Designing a helical minibinder against an ArpU family regulator

An exposed isoleucine lies at the heart of this site on the target, an ArpU family transcriptional regulator from Bacillota. With neighbouring leucines and a phenylalanine, it forms a greasy helical surface edged by charged residues.

Target sequence: MDFMLPEIDRKATKKAVEAALEKYRIFLLTLKLDQLPKVTQHYSLVPAKTNQFHSSTEEMAIRNADYERERAEYIQRIVEAVNRLDYWERAVIIRRYMNEEEVFDYAVYNELGMSHRNYYRLKSRAFYKLAFALEIEVYRKRRRDEP

Starting minibinder, 73 residues: SISSFQKAFLSLSEAYVRAPPDDKKAKKAIRKKAKKELKELKKFAKKNKGSSEYKKAKKLIKKFKTLIRVTKN

Computed backbone of the complex, before any changes:
């Protein structure tokens, strides 16, 4: 009896990988903004010389630390997955998705000196590897009573 | 002020990263608010042309455009 492997839903898997890389980009864009507002937010959250809720201030500090930890862990997870790609696959993903400035696909393959065909082949392979490295691959559903 | 726009970007970005990937209603709400903020930010940039706040506003405009784009997916 043959074991039947589930088929990858390529469209859904591509969408999942793109969503993961876009989440990385949004986290990247917020890093530089966090450097300045923290002093102002800390000062404005705790009134001086009152019987204020000290637990409220600690909760705000804890939530900010948790967010920053989540961001750092997510960025590290994406970077580690991308670093396992082959050299040219990694170059494609970094230039297309992992910088603050958005660039189109054609700008990337022109900059890297790749043909259109080679670029999309490498990008597809990179997406496949990233899907499994990040454990976000999507499988097609099978209906029992269909041929 | 530029800091109010920066705080809006941070708040909307957090909402985006927290939203379930398939929650189209949440993404649409974020996109609508981001577009409103972007319009006001562009007005602010025009009023502050030639100042140090102008450079900060232009960088933030690019960030808002990115956030709007990712909410369409």
């Amino acid at each position: 009896m043959d074991f039947m492997l589930p088929e990858i839903d390529r469209k859904a898997t591509k969408k999942a990988v793109e969503a993961a890389l876009e989440k990385y980009r949004i986290f990247l864009l917020t890093l530089k903004l966090d450097q300045l507002p923290k002093v102002t937010q800390h000062y404005s959250l705790v009134p001086a010389k009152t019987n204020q809720f000290h637990s409220s201030t600690e909760e705000m500090a804890i939530r900010n630390a948790d967010y920053e930890r989540e961001r750092a862990e997510y960025i590290q997870r994406i970077v580690e997955a991308v670093n396992r790609l082959d050299y040219w696959e990694r170059a494609v993903i970094i230039r297309r998705y992992m910088n603050e400035e958005e660039v189109f696909d054609y700008a990337v393959y022109n900059e890297l000196g790749m043909s259109h065909r080679n670029y999309y082949r490498l990008k597809s392979r990179a997406f496949y590897k990233l899907a499994f490295a990040l454990e976000i691959e999507v499988y097609r559903k099978r209906r029992r009573d269909e041929p | 002020s530029i800091s109010s726009f920066q705080k809006a970007f941070l708040s909307l970005s957090e909402a985006y990263v927290r939203a379930p990937p398939d929650d189209k209603k949440a993404k649409k709400a974020i996109r609508k608010k981001a577009k409103k903020e972007l319009k006001e930010l562009k007005k602010f940039a025009k009023k502050n042309k030639g100042s140090s706040e102008y450079k900060k506003a232009k960088k933030l405009i690019k960030k808002f455009k990115t956030l709007i784009r990712v909410t369409k997916n």

The binder approaches with helices 1 and 3. From helix 1, Gln6, Phe9 and Leu10 gather around target Leu33, while Tyr16 and Val17 cover target Ile26. From helix 3, Lys63 and Thr66 rest against target Leu29, and Val70 meets target Glu22 and Ile26. Binder Arg18 and Arg69 reach glutamates at the margins. All structures and outcomes here are computational predictions, and none has been measured.

1. Mutating arginine 69 to asparagine, in binder helix 3, makes the modelled interface deteriorate. The arginine forms salt bridges with target Glu22 and Glu102, despite lying near the like charge of target Arg25. The shorter, neutral asparagine manages only a hydrogen bond to Glu102, and binder Thr66 loses its own bond to that glutamate. New contacts from binder Leu67 to target Ile26 and binder Asn73 to target Glu22 apparently cannot replace the charge pairing, so the starting design remains the running best.

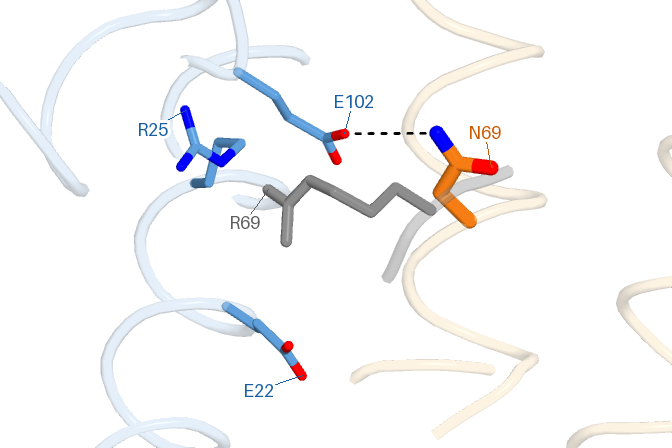
Arginine 69 to asparagine beside target Glu22, Arg25 and Glu102, with the old side chain gray, the new one orange and target residues blue. Only one of the repeated predictions is pictured each time, with dashes for its possible hydrogen bonds; some don't hold up in repeat predictions, and the text doesn't count them.

2. This variant combines valine 17 to lysine in helix 1 with lysine 63 to leucine in helix 3, and the modelled interface deteriorates sharply. Val17 had nestled against target Lys23, Ile26 and Phe27, while Lys63 had touched target Leu29 and hydrogen-bonded to its backbone. Now the binder cannot be placed reliably. A charge driven into the largely nonpolar patch at position 17 is a plausible cause, though either mutation could contribute. Neither is kept.

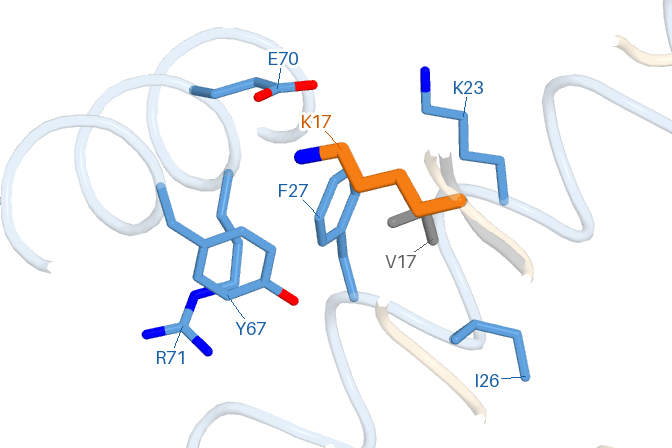
Valine 17 to lysine, with the variant laid onto the earlier pose near target Lys23, Ile26, Phe27 and Tyr67.

3. Changing arginine 18 to serine in helix 1 leaves the modelled interface about level. The salt bridge to target Glu70 disappears, and serine finds no lasting partner. That pair seems to contribute little, perhaps because water competes well for charges at the rim. The running best retains arginine.

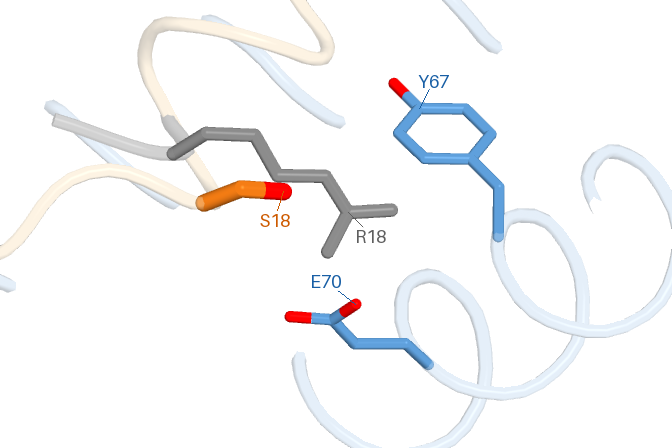
Arginine 18 to serine, with target Tyr67 and Glu70.

4. With threonine 66 to arginine in helix 3, the modelled interface deteriorates severely. Threonine had fitted against target Leu29 and Glu102, hydrogen-bonding to the latter, whereas the variant has no dependable docking arrangement. The nearby glutamate might seem to welcome arginine, but the space is probably too tight, and target Arg25 may repel it. Threonine stays.

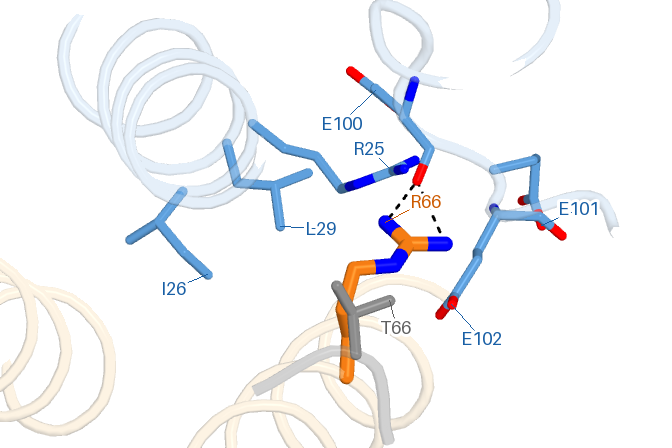
Threonine 66 to arginine among target Arg25, Ile26, Leu29 and Glu102.

5. The modelled interface is essentially unchanged by serine 4 to glycine, near the start of helix 1. Neither residue engages the target consistently, and any added flexibility so close to the terminus appears harmless. The mutation is not carried forward.

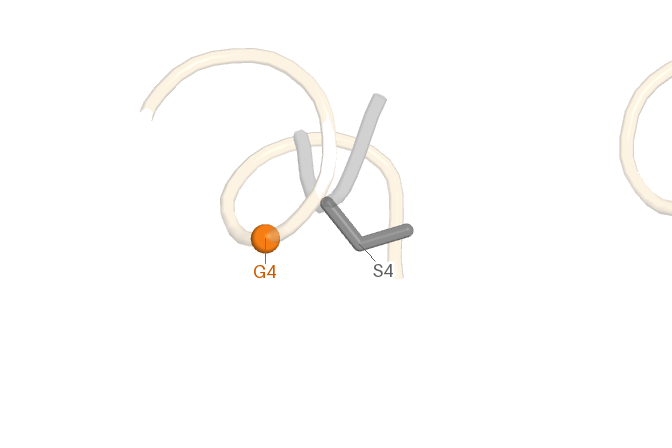
Serine 4 to glycine, with no target residue near enough to draw.

6. Lysine 42 to glutamate in helix 2 comes with lysine 59 to aspartate in helix 3, and the modelled interface improves. Neither position has a steady target partner before or after, so direct contacts do not explain the gain. Reducing the positive charge of this lysine-rich binder may help, but the separate effects are unknown. Both mutations enter the running best, in which binder Lys63 still touches target Leu29 and now forms a salt bridge with target Glu100.

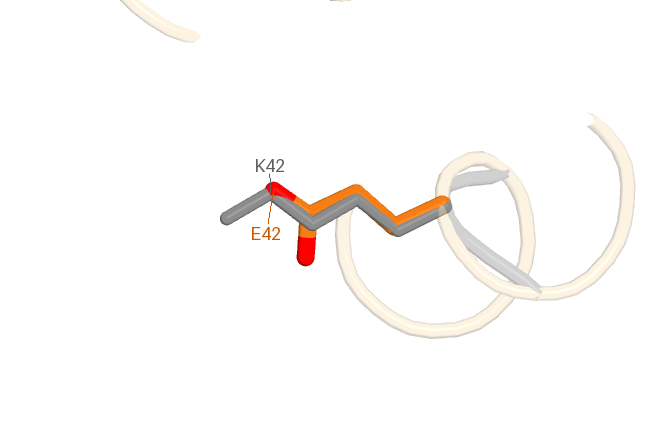
Lysine 42 to glutamate, with the old binder laid onto the new pose and no target residue near enough to draw.

7. On mutating lysine 63 to isoleucine in helix 3, the modelled interface deteriorates. Isoleucine keeps the contact with target Leu29 and adds target Leu33, but gives up the Glu100 salt bridge. The extra nonpolar contact may not repay that loss, particularly with a beta-branched side chain, which is less comfortable in a helix. The running best is unchanged.

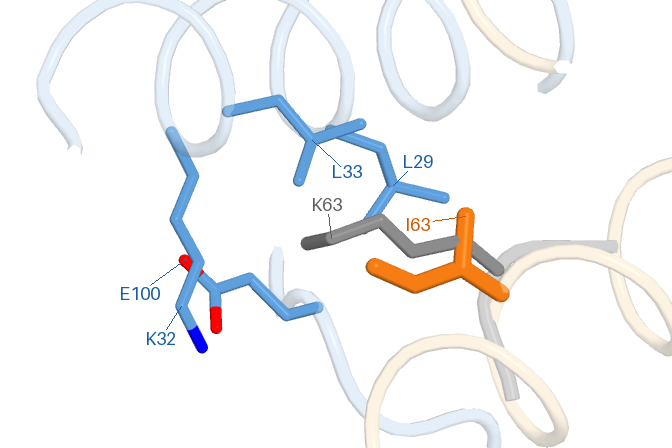
Lysine 63 to isoleucine beside target Leu29, Lys32, Leu33 and Glu100.

8. Helix 1 takes both serine 13 to aspartate and glutamate 14 to phenylalanine, and the modelled interface deteriorates greatly. Ser13 had just grazed target Ile26 and Thr30, and Glu14 had leaned on target Tyr67. No trustworthy placement emerges for the variant. Aspartate may be costly to shield from water beside Ile26, or phenylalanine may crowd Tyr67; the pair cannot distinguish these possibilities. Both are dropped.

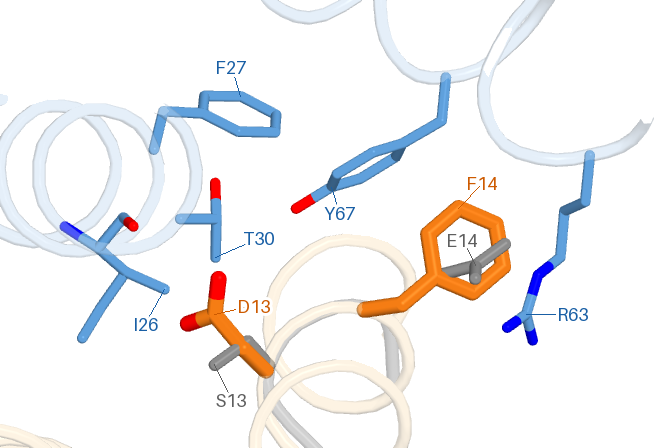
Serine 13 to aspartate and glutamate 14 to phenylalanine, laid onto the earlier pose near target Ile26, Phe27, Thr30, Arg63 and Tyr67.

9. Lysine 63 to valine causes the modelled interface to deteriorate. Valine still touches target Leu29 but cannot pair with target Glu100. Nearby contacts shift: binder Gln6 hydrogen-bonds to the backbone of target Leu33 and binder Leu60 settles against that leucine, while binder Phe9 leaves Leu29. As with isoleucine, a beta-branched residue seems a poor exchange for lysine, and the variant is set aside.

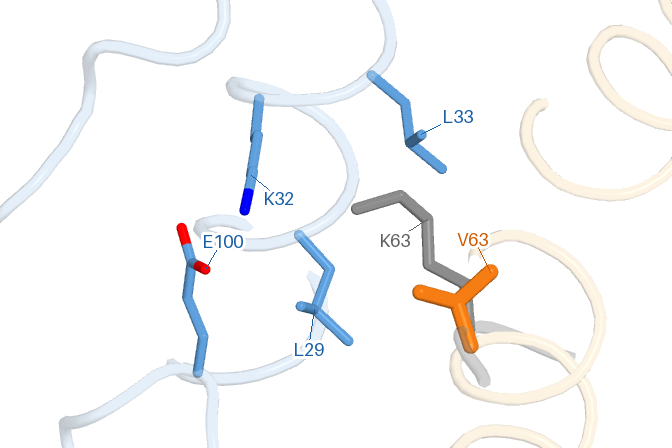
Lysine 63 to valine, with target Leu29, Lys32, Leu33 and Glu100.

10. When valine 17 to proline is paired with glutamate 42 to lysine, the modelled interface deteriorates drastically. Binder position 42, in helix 2, had no steady target contact, whereas Val17 covered target Lys23, Ile26 and Phe27. The variant's position is too uncertain to assign contacts. Proline lacks a backbone amide hydrogen and could distort helix 1, making it the likelier cause, although restoring lysine may also matter. Neither change survives.

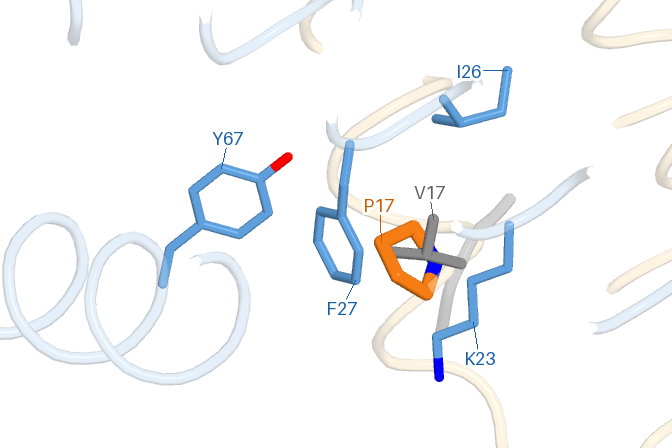
Valine 17 to proline near target Lys23, Ile26, Phe27 and Tyr67.

11. Helix 3 takes both lysine 56 to glutamate and lysine 63 to methionine, and the modelled interface improves. Position 56 has no lasting target contact in either form. Methionine gives up the salt bridge to target Glu100 but lies against target Leu29 and Lys32. Its flexible, unbranched chain may follow this surface better than isoleucine or valine does. However, the gain could also come from the lower positive charge with Glu56, so neither mutation earns sole credit. Both join the running best.

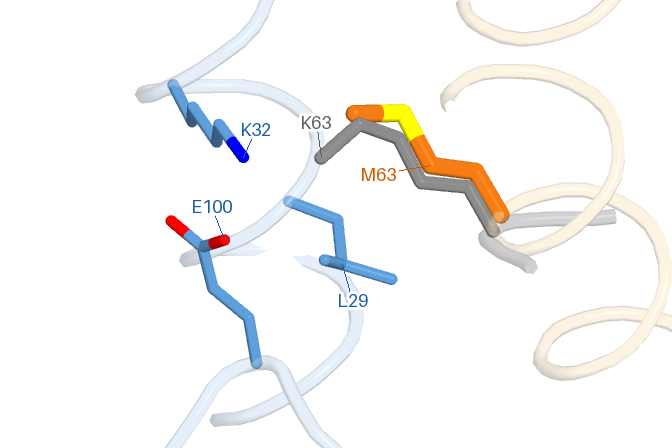
Lysine 63 to methionine beside target Leu29, Lys32 and Glu100.

12. With arginine 18 to serine in helix 1 and leucine 60 to valine in helix 3, the modelled interface holds roughly steady. The salt bridge to target Glu70 goes again, Leu60's glancing contact with target Leu33 vanishes, and binder Thr66 parts from target Arg25. These contacts look dispensable, but with no clear gain the running best stands.

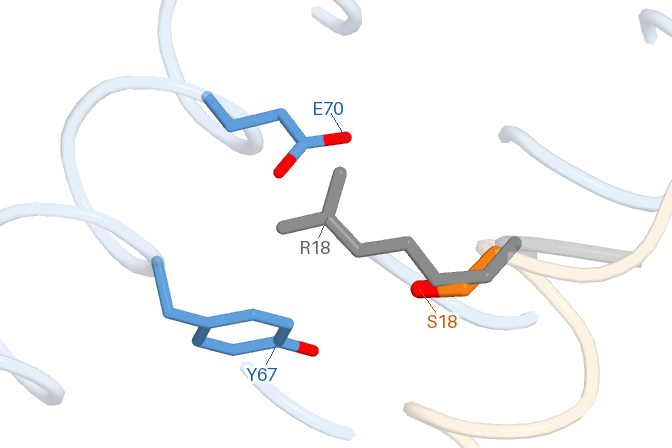
Arginine 18 to serine near target Tyr67 and Glu70.

13. Mutating valine 17 to threonine in helix 1 improves the modelled interface. Threonine has nearly the shape of valine and preserves the packing against target Lys23, Ile26 and Phe27. It adds a hydrogen bond to target Tyr67, and its backbone makes another to Lys23. Gaining polar partners without extra bulk probably explains the benefit. This variant becomes the running best.

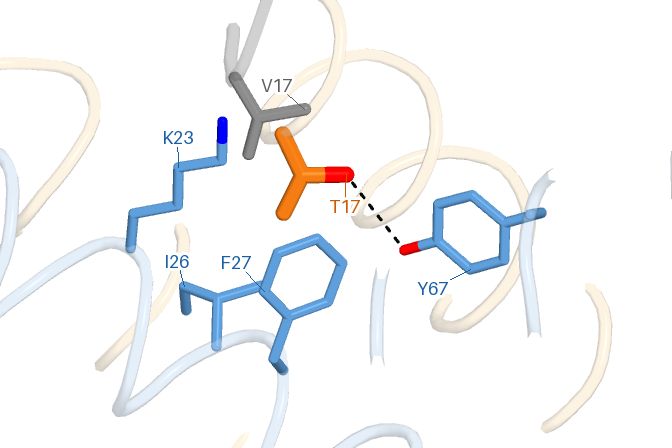
Valine 17 to threonine among target Lys23, Ile26, Phe27 and Tyr67.

14. Glutamine 6 to tyrosine in helix 1 accompanies arginine 69 to tyrosine in helix 3, and the modelled interface deteriorates. Tyr6 rests on target Leu33, as glutamine did. Tyr69 touches and hydrogen-bonds to target Glu102, but the salt bridges to it and target Glu22 are gone. The earlier asparagine result points toward the missing charge, though a cost at position 6 cannot be excluded. Both mutations are discarded.

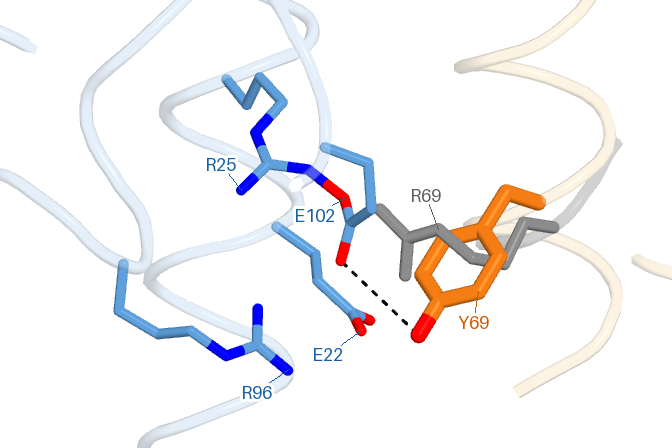
Arginine 69 to tyrosine, with target Glu22, Arg25, Arg96 and Glu102.

15. Serine 3 to arginine, at the tip of helix 1, makes no appreciable difference to the modelled interface. Even the longer side chain finds no steady target partner, suggesting that this end of the binder lies outside the site. Serine is retained.

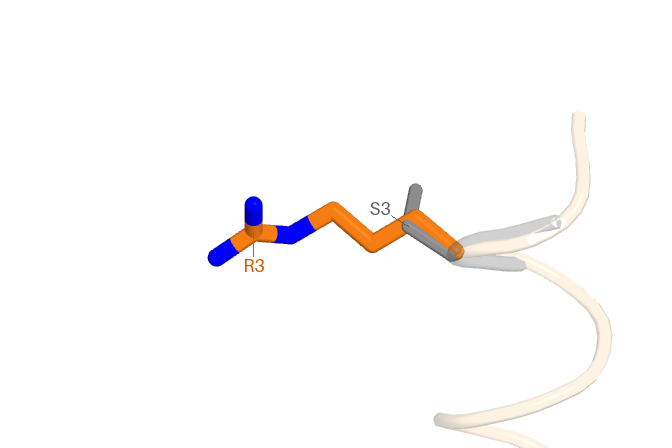
Serine 3 to arginine, with the old binder laid onto the new pose and no target residue near enough to draw.

16. Combining threonine 17 to arginine in helix 1 with arginine 69 to valine in helix 3 makes the modelled interface deteriorate steeply. No reliable complex is predicted. Arginine is probably too large for threonine's place among target Lys23, Ile26, Phe27 and Tyr67, while valine cannot form salt bridges with target Glu22 and Glu102. Both contacting helices may therefore suffer, in unknown proportion, and neither mutation is kept.

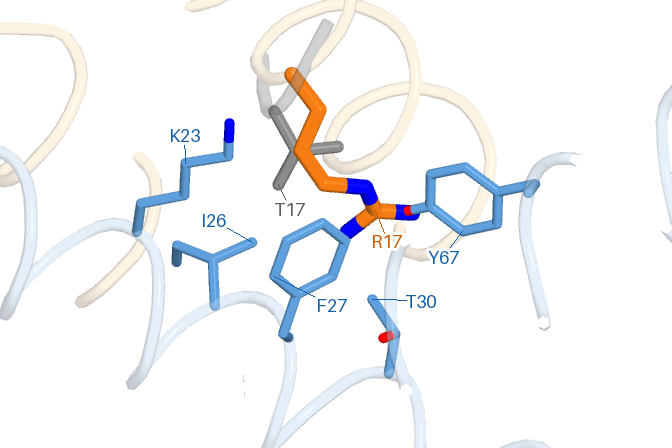
Threonine 17 to arginine, laid onto the earlier pose near target Lys23, Ile26, Phe27, Thr30 and Tyr67.

The best design overall is variant 13, whose modelled interface is confidently predicted and greatly improved over the start. It carries valine 17 to threonine, lysine 42 to glutamate, lysine 56 to glutamate, lysine 59 to aspartate and lysine 63 to methionine.

Final sequence: SISSFQKAFLSLSEAYTRAPPDDKKAKKAIRKKAKKELKELEKFAKKNKGSSEYKEAKDLIKMFKTLIRVTKN

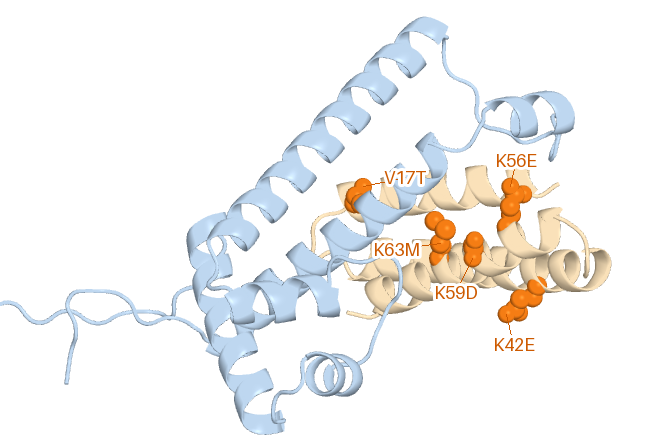
The whole final complex, with the target pale blue, the binder pale orange and side chains that differ from the start as orange spheres.

The predictions favor a binder that covers the target's nonpolar strip with two helices. In the final model, binder Phe9 and Met63 lie on target Leu29 and Leu33, binder Leu10 on target Thr30 and Leu33, and binder Tyr16, Leu67 and Val70 on target Ile26. Around this core, the preferred binder residues are a compact threonine at 17 that packs and hydrogen-bonds, another at 66 beside target Glu102, and an arginine at 69 spanning target Glu22 and Glu102. Methionine at 63 and acidic replacements for lysines outside the interface are also favored, though only tested in pairs. Binder positions 3, 4, 18 and 60 tolerate the changes tried.

On the binder, the predictions argue against arginine at 66, beta-branched residues at 63 and neutral replacements at 69. Less certainly, because the evidence comes from paired mutations, they also disfavor proline or long cationic side chains at 17, and aspartate at 13 together with phenylalanine at 14.